Scientist: The target is elongation factor Ts, with this sequence: MKINPKDVQRLREQTGAGVMDCKRALEEAKNDLEKAKAILREQGLDKAKEKSGRAATQGVVEAYVHAGKQGALVELNSETDFVARNDEFRKLAREIAMQVAGMGTQDVDELLEQAYIRDQSKTIRELVTELAAKTGENVQIGRIAFFKIGG

The starting design is a 90-residue minibinder: SNMSLEELDRRLDELIREIQRIIRRGAGAISEELIEEKRRQLEALEERFEELEAMGVLPEFVEVLMFALKYVFRRMVEKYEEKKAEEAAQ

Co-folded model of the target and the binder:
């Protein structure tokens, strides 16, 4: 049975499972994407789902304030304080705070689906997922706040 | 014109908010005339932005505002085009 590379990529993006695991799951599921997801979940190979379910109670709060007139707070969570103290982790939190301050976003789900202002080929969700992959920990945006003088 | 950095900052933010309000009102609030009006406003601000950028005096957040403006403008145009496509399919 021929496996479509685009289906493998889609399954990887949706599950976080390895390329070979996604390919085997698609072969077993006869190219049925939803059945392949179920196979990966049953086998415990769904990395994105497993990772997102782990407690992420550590993190940083980063702030960005522009000219005393508008600003944002962003909570970026990790599983350990070690990851939370990492420079790349803190830099991401600052970048997200700058985007919230610029866009005026008040809803985390909306924020996650926004294109990243500095590289519109990526979403904010993708930046967070990439950091989670690099650190091996669950990384999530927790709470956000936006304030602007006069409106 | 010779808009100051502070005025560019303010105008970028104001236009971003205007476009966001239009988007929240829904596709029915968007016309081709409104798109062209906002396009002209965006282009005037971008021209000044590029002049100040060439002088090396732009703060990082002003760059963020310019990108945000382009993003919300594109979202407004997309919303209008989706409405037109739906109407044409009737």
């Amino acid at each position: 049975m021929k496996i479509n590379p685009k289906d493998v990529q889609r399954l990887r993006e949706q599950t976080g499972a390895g390329v070979m695991d996604c390919k085997r799951a698609l072969e077993e599921a006869k190219n049925d994407l939803e059945k392949a997801k179920a196979i990966l979940r049953e086998q415990g190979l769904d990395k994105a789902k497993e990772k997102s379910g782990r407690a992420a109670t550590q993190g940083v709060v980063e702030a960005y304030v522009h000219a005393g007139k508008q600003g944002a707070l962003v909570e970026l969570n990790s599983e350990t304080d070690f990851v939370a103290r990492n420079d790349e982790f803190r830099k991401l939190a600052r970048e997200i705070a700058m985007q919230v301050a610029g866009m005026g976003t008040q809803d985390v789900d909306e924020l996650l689906e926004q294109a990243y202002i500095r590289d519109q080929s990526k979403t904010i969700r993708e930046l967070v997922t990439e950091l989670a992959a690099k650190t091996g920990e669950n990384v999530q945006i927790g709470r956000i706040a936006f304030f602007k003088i006069g409106g | 014109s010779n808009m100051s950095l502070e005025e560019l900052d303010r105008r970028l933010d104001e236009l971003i908010r205007e476009i966001q309000r239009i988007i929240r009102r829904g596709a029915g609030a968007i016309s081709e005339e409104l798109i062209e009006e906002k396009r002209r406003q965006l282009e005037a601000l971008e021209e000044r932005f590029e002049e100040l950028e060439a002088m090396g005096v732009l703060p990082e957040f002003v760059e963020v505002l310019m990108f945000a403006l382009k993003y919300v403008f594109r979202r407004m145009v997309e919303k209008y085009e989706e409405k037109k496509a739906e109407e044409a399919a009737q």

Where do the two meet?

Colleague: The site on the target spans strand residues Y64, H66, Q70 and K148, a helical stretch with E95, M98, A101, G102 and M103, and a loop carrying A115, I117, R118 and Q120. The binder faces it with its first and third helices. All the structures and binding changes here are computed predictions, not observations.

Scientist: The first round combines D9E, E63R and K79A. Is binding to the target enhanced?

Colleague: Yes, it is predicted to be enhanced, and this design becomes the incumbent. On the binder's first helix, E9 hydrogen-bonds to the target's H66 and rests against it, as D9 does. Positions 63 and 79, on the third helix, have no steady contact before or after. Elsewhere, the binder's R17 gives up its packing against the target's K148 and hydrogen-bonds to the backbone of G102 and M103, while the binder's L65 settles against G102. Those shifts may help, but no single mutation can be credited.

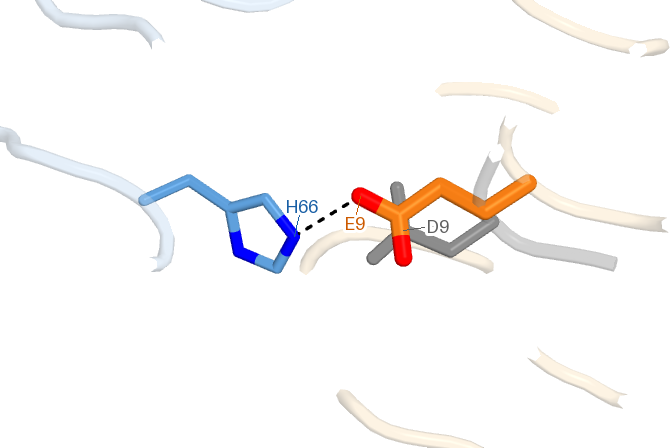
D9E beside the target's H66, with the old side chain in gray, the new one in orange and the target in blue. In every panel, a dashed line is a polar contact in that particular model; the text goes by what most predictions agree on, which may be fewer bonds.

Scientist: Would a variant with V64E and R74H be a stronger or a weaker candidate?

Colleague: Much weaker, the prediction suggests. In the incumbent, V64 lies against the target's M98 and I117, and R74 hydrogen-bonds to the target's Q120. The variant cannot be placed on the target with confidence, so its contacts are unknown. Burying a charge between hydrophobic side chains is a likely cost, though losing the arginine could matter too.

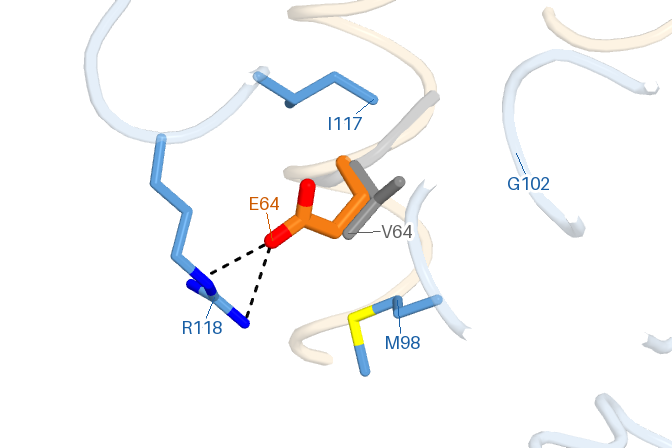
V64E with the target's M98, G102, I117 and R118.

Scientist: How does D13E compare with the incumbent in affinity?

Colleague: Its predicted affinity falls short. The binder's D13 forms a salt bridge with the target's K148, and glutamate keeps it. However, the binder's R17 loses its hydrogen bond to the target's G102 backbone, and the binder's Y71 loses contact with the target's Q120. Accommodating the longer side chain may shift the binder a little.

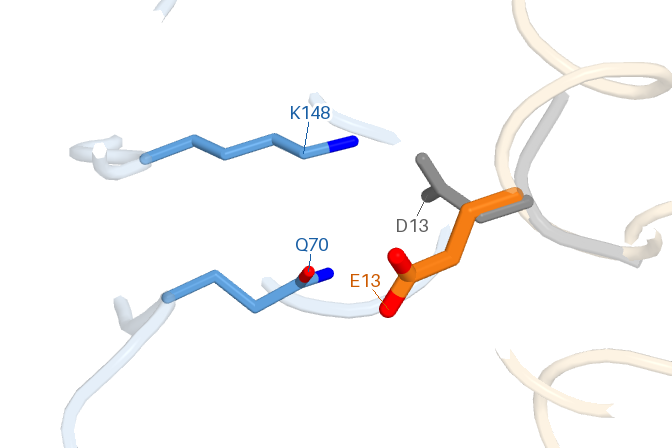
D13E with the target's Q70 and K148.

Scientist: Is D13N, at the same position, a favorable change?

Colleague: No, it is predicted to be unfavorable. Asparagine still touches the target's K148 and makes a hydrogen bond to its Q70, but a neutral amide cannot form the salt bridge. The binder's Y71 again parts from the target's Q120. Together, these two rounds suggest that position 13 benefits from both the charge and the short reach of aspartate.

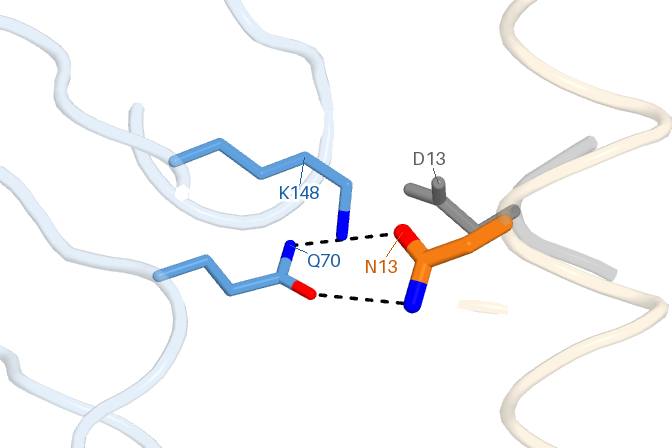
D13N with the target's Q70 and K148.

Scientist: Tighter or looser binding after R63E and F73H?

Colleague: Tighter, as modelled, and both mutations go into the new incumbent. Position 63 returns to its original glutamate, which grazes the target's R118, whereas arginine has no steady contact. An acid plausibly suits that positive neighbor better. The binder's residue 73 has no lasting contact as either phenylalanine or histidine, but its contribution cannot be separated out.

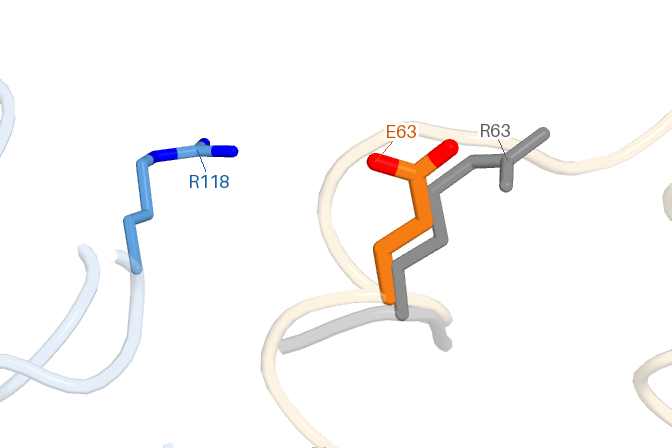
R63E with the target's R118.

Scientist: With R17H and L65F, is binding tightened or loosened?

Colleague: Greatly loosened, by the look of the prediction. The binder's R17 sits near the like charge of the target's K148, and histidine relieves that pairing but makes no steady contact itself. The binder's L65 only brushes the target's G102, while phenylalanine presses against both G102 and Q70. More contact need not mean a better fit: the ring may crowd a spot where the helices come close. Either mutation could be responsible.

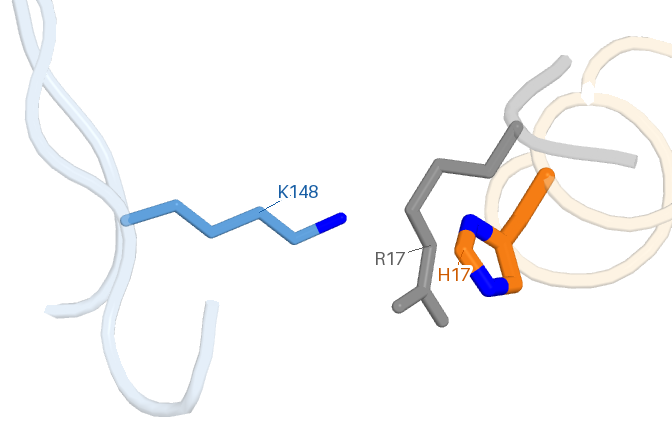
R17H with the target's K148.

Scientist: Do E60Y, F67L and Y71F together enhance binding?

Colleague: No, predicted binding is sharply diminished. All three sit on the binder's third helix. Tyrosine at 60 keeps the packing against the target's M98 and R118 and hydrogen-bonds to E95 and R118, but gives up glutamate's salt bridge to R118. At 67, phenylalanine rests on the target's I117, while leucine here only skims I117, R118 and Q120. At 71, removing the hydroxyl keeps contact with the target's M103 and A115 and trades Q114 and Q120 for I117. The lost salt bridge is one plausible cause, though this round isolates none.

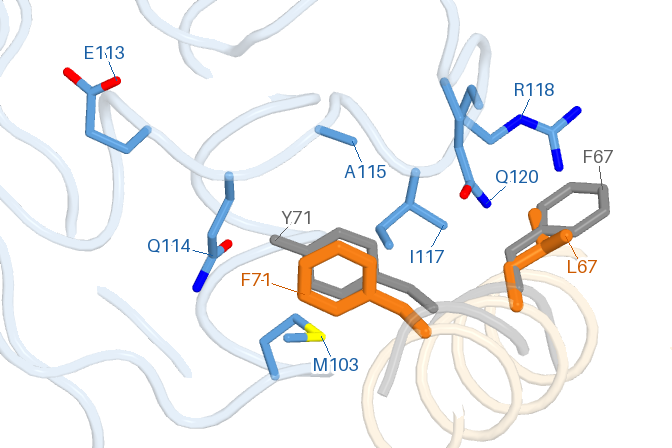
Y71F and F67L with the target's M103, E113, Q114, A115, I117, R118 and Q120.

Scientist: Would Q20W make a stronger or a weaker candidate?

Colleague: Weaker, it seems from the prediction. Q20, on the binder's first helix, hydrogen-bonds to the backbone of the target's M103. Tryptophan loses that bond and makes only glancing contact with M103 and E110, so its bulk apparently finds too little to lie against to repay the loss.

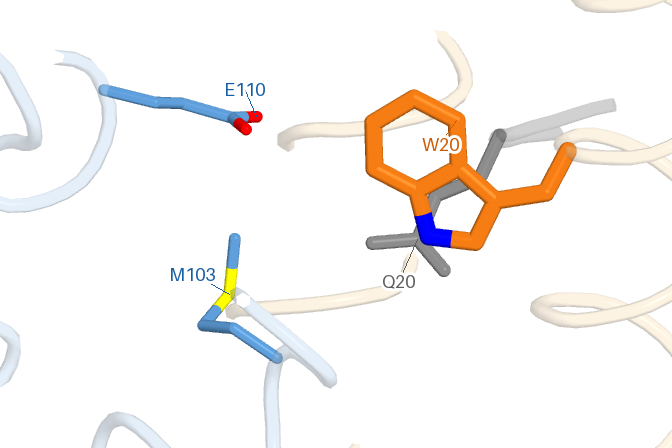
Q20W with the target's M103 and E110.

Scientist: How does the affinity with A44K and F61L compare with the incumbent's?

Colleague: It is computed to fall far short. A44, on the binder's second helix, has no steady target contact. The binder's F61 nestles among the target's Y64, H66, Q70, M98, A101 and G102, where strands meet helix. No reliable bound arrangement emerges for the variant. I suspect leucine cannot fill that pocket as a flat aromatic ring does, although an effect of A44K is not excluded.

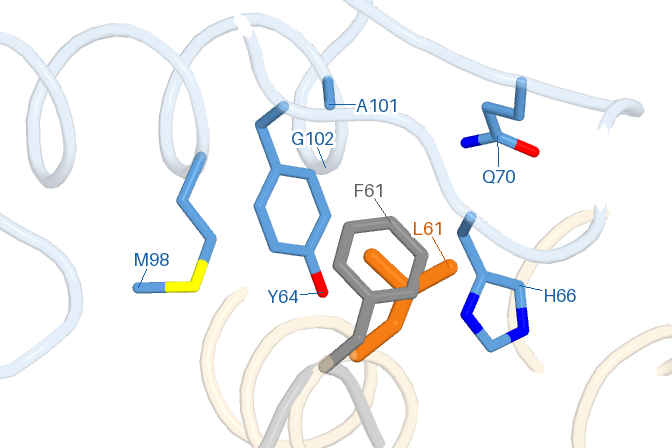
F61L with the target's Y64, H66, Q70, M98, A101 and G102.

Scientist: Could you say whether E63F is favorable for binding?

Colleague: It is unfavorable, as predicted. Glutamate's light touch on the target's R118 disappears, and phenylalanine finds no steady partner. That fits the idea that a negative charge near R118 helps even without a firm salt bridge.

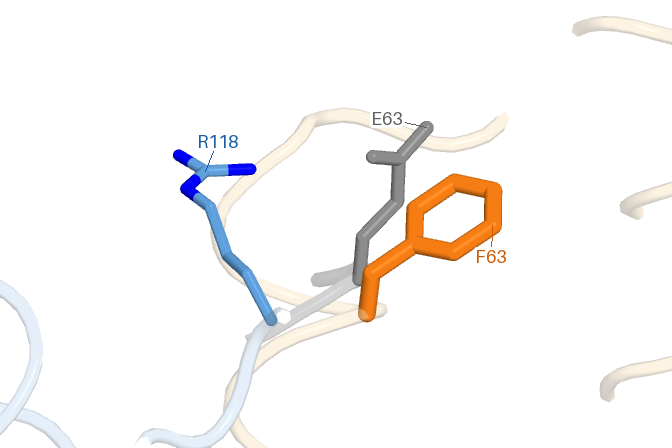
E63F with the target's R118.

Scientist: Tighter or looser after L65P, F67M and A68L?

Colleague: Far looser is the prediction. In the incumbent, these binder positions meet the target's G102, I117 and M103, respectively, the first only lightly. The variant's placement is too uncertain to read contacts from. Proline lacks the backbone hydrogen that a helix uses for bonding and may distort the third helix, while leucine may be too large for alanine's spot against M103. The effects of the three cannot be told apart.

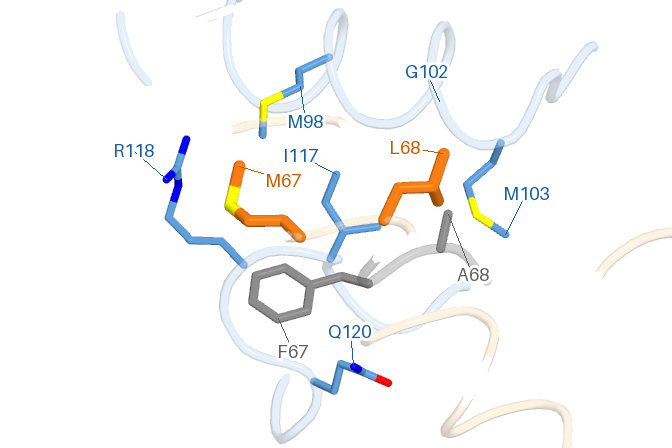
F67M and A68L with the target's M98, G102, M103, I117, R118 and Q120.

Scientist: With E60D and F61H, is binding tightened or loosened?

Colleague: Loosened a great deal, going by the prediction, and no trustworthy complex emerges. Aspartate keeps the charge of the binder's E60 but may not reach the target's R118 as well. Histidine puts a smaller, more polar ring where the binder's F61 meets the target's Y64, M98 and their neighbors. Either could undermine this part of the interface.

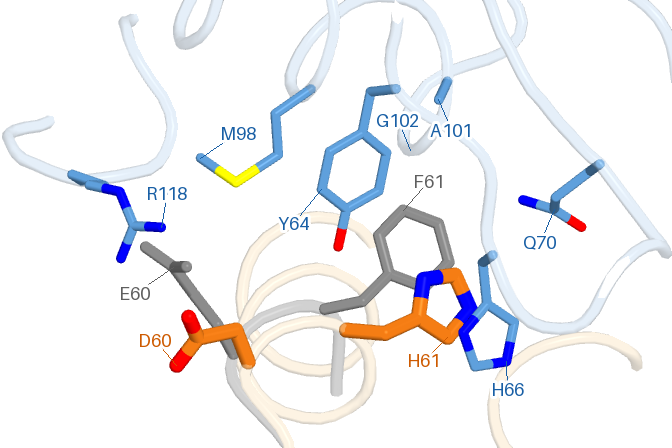
F61H and E60D with the target's Y64, H66, Q70, M98, A101, G102 and R118.

Scientist: Is binding enhanced by Q20Y with E60Y?

Colleague: No, it is predicted to be much diminished. Tyrosine at 20 preserves the hydrogen bond to the target's M103 backbone. Tyrosine at 60 lies against the target's M98, I117 and R118, without the salt bridge. The binder's F67 gains contact with the target's M103, A115 and Q120, while its Y71 loses A115. Both rounds containing E60Y fare badly, which points toward the salt bridge, though neither tests that mutation alone.

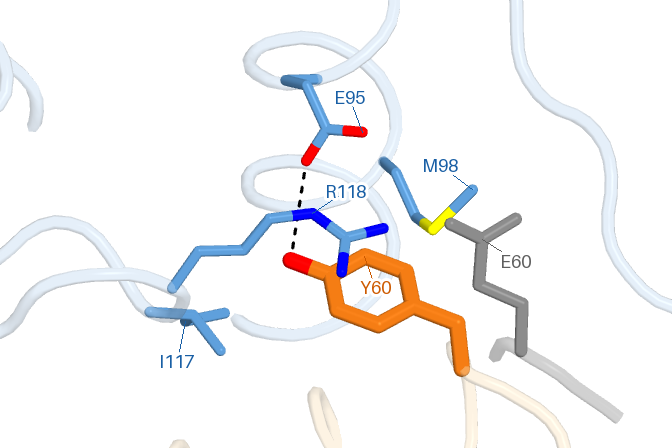
E60Y with the target's E95, M98, I117 and R118.

Scientist: Would E6L, D13N and F61Q give a stronger or a weaker candidate?

Colleague: A far weaker one is expected, with no dependable placement on the target. The binder's E6 has no steady contact to lose. D13N removes the charge that pairs with the target's K148 and is already unfavorable alone. F61Q puts a flexible polar amide in place of the pocket-filling ring, which probably adds to the damage.

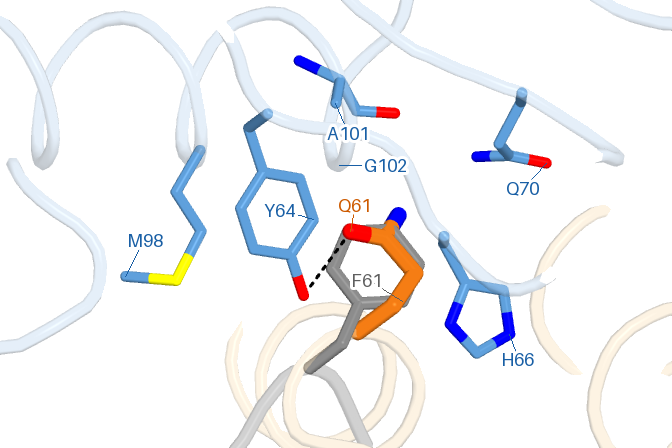
F61Q with the target's Y64, H66, Q70, M98, A101 and G102.

Scientist: How does F61M alone compare with the incumbent?

Colleague: It falls far short in predicted affinity. Methionine still reaches the target's Y64, H66 and A101, but loses Q70, M98 and G102. Here the loss belongs to position 61. Being hydrophobic is apparently not enough, and the pocket seems to need the breadth of the phenyl ring.

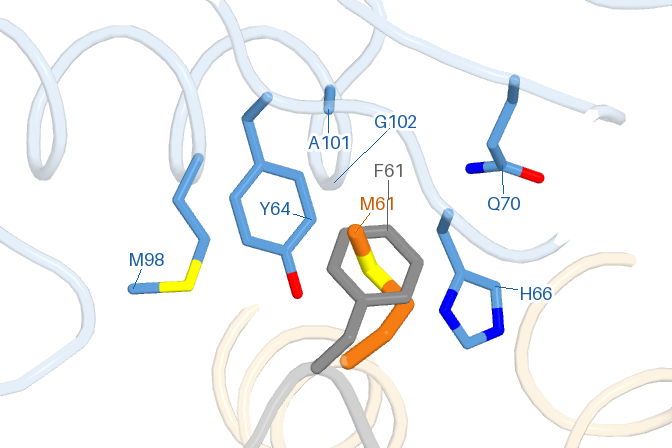
F61M with the target's Y64, H66, Q70, M98, A101 and G102.

Scientist: Is F67L by itself a favorable change?

Colleague: Yes, it is predicted to be favorable, and the variant becomes the incumbent. Leucine rests against the target's I117 just as phenylalanine does, so the contacts don't explain the gain. The result does suggest that the earlier loss with E60Y, F67L and Y71F comes from the other mutations or from the combination.

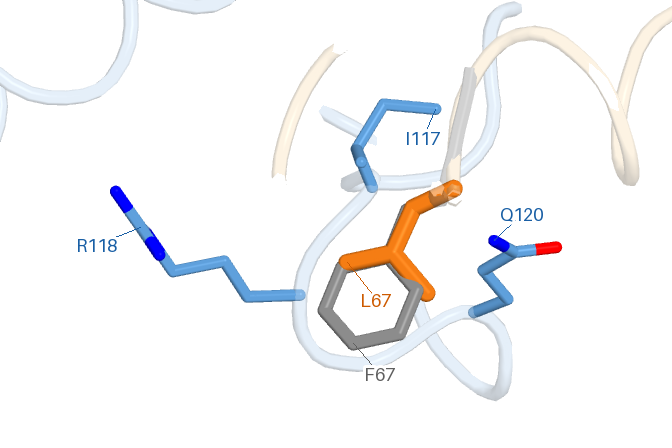
F67L with the target's I117, R118 and Q120.

Scientist: Which design is best overall?

Colleague: This one, which is predicted to bind far better than the starting design. It carries D9E, F67L, F73H and K79A, with position 63 back at glutamate. Its modelled interface is confident, and its sequence is: SNMSLEELERRLDELIREIQRIIRRGAGAISEELIEEKRRQLEALEERFEELEAMGVLPEFVEVLMLALKYVHRRMVEAYEEKKAEEAAQ

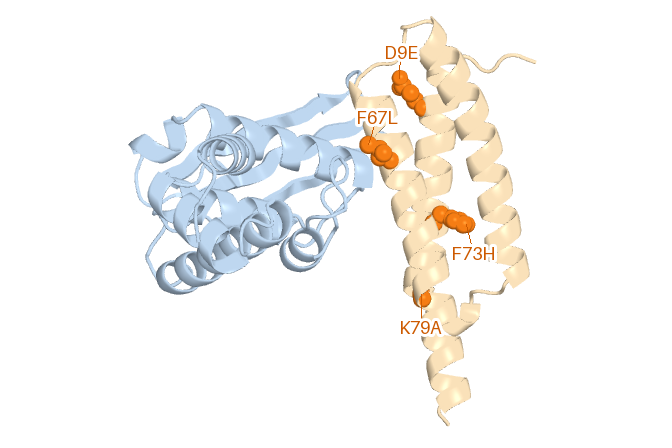
The whole final complex, with the target in pale blue, the binder in pale orange and the side chains that differ from the start as orange spheres.

Scientist: So what does this target want from a binder?

Colleague: The predictions favor a closely fitted hydrophobic face on the binder's third helix. Its clearest requirement is phenylalanine at 61, in the pocket between the target's strands and helix. Further along, the best design sets V64 against the target's M98, L65 against G102, L67 against I117, and A68, Y71 and V72 against M103. Leucine is preferred to phenylalanine at 67, but none of the others in that run is tested alone.

Around that face, the predictions favor acids near the target's positive charges: aspartate at binder position 13 for K148, and glutamate at 63 and probably 60 for R118. Glutamine at 20 suits the target's M103 backbone, and the binder's E9 and R74 add hydrogen bonds to the target's H66 and Q120. The predictions argue against replacing F61, lengthening or neutralizing D13, and swapping the polar residues at 20, 60 or 63 for bulky aromatics. With less certainty, they also discourage a charge at 64, extra bulk at 65 or 68, and proline within the third helix.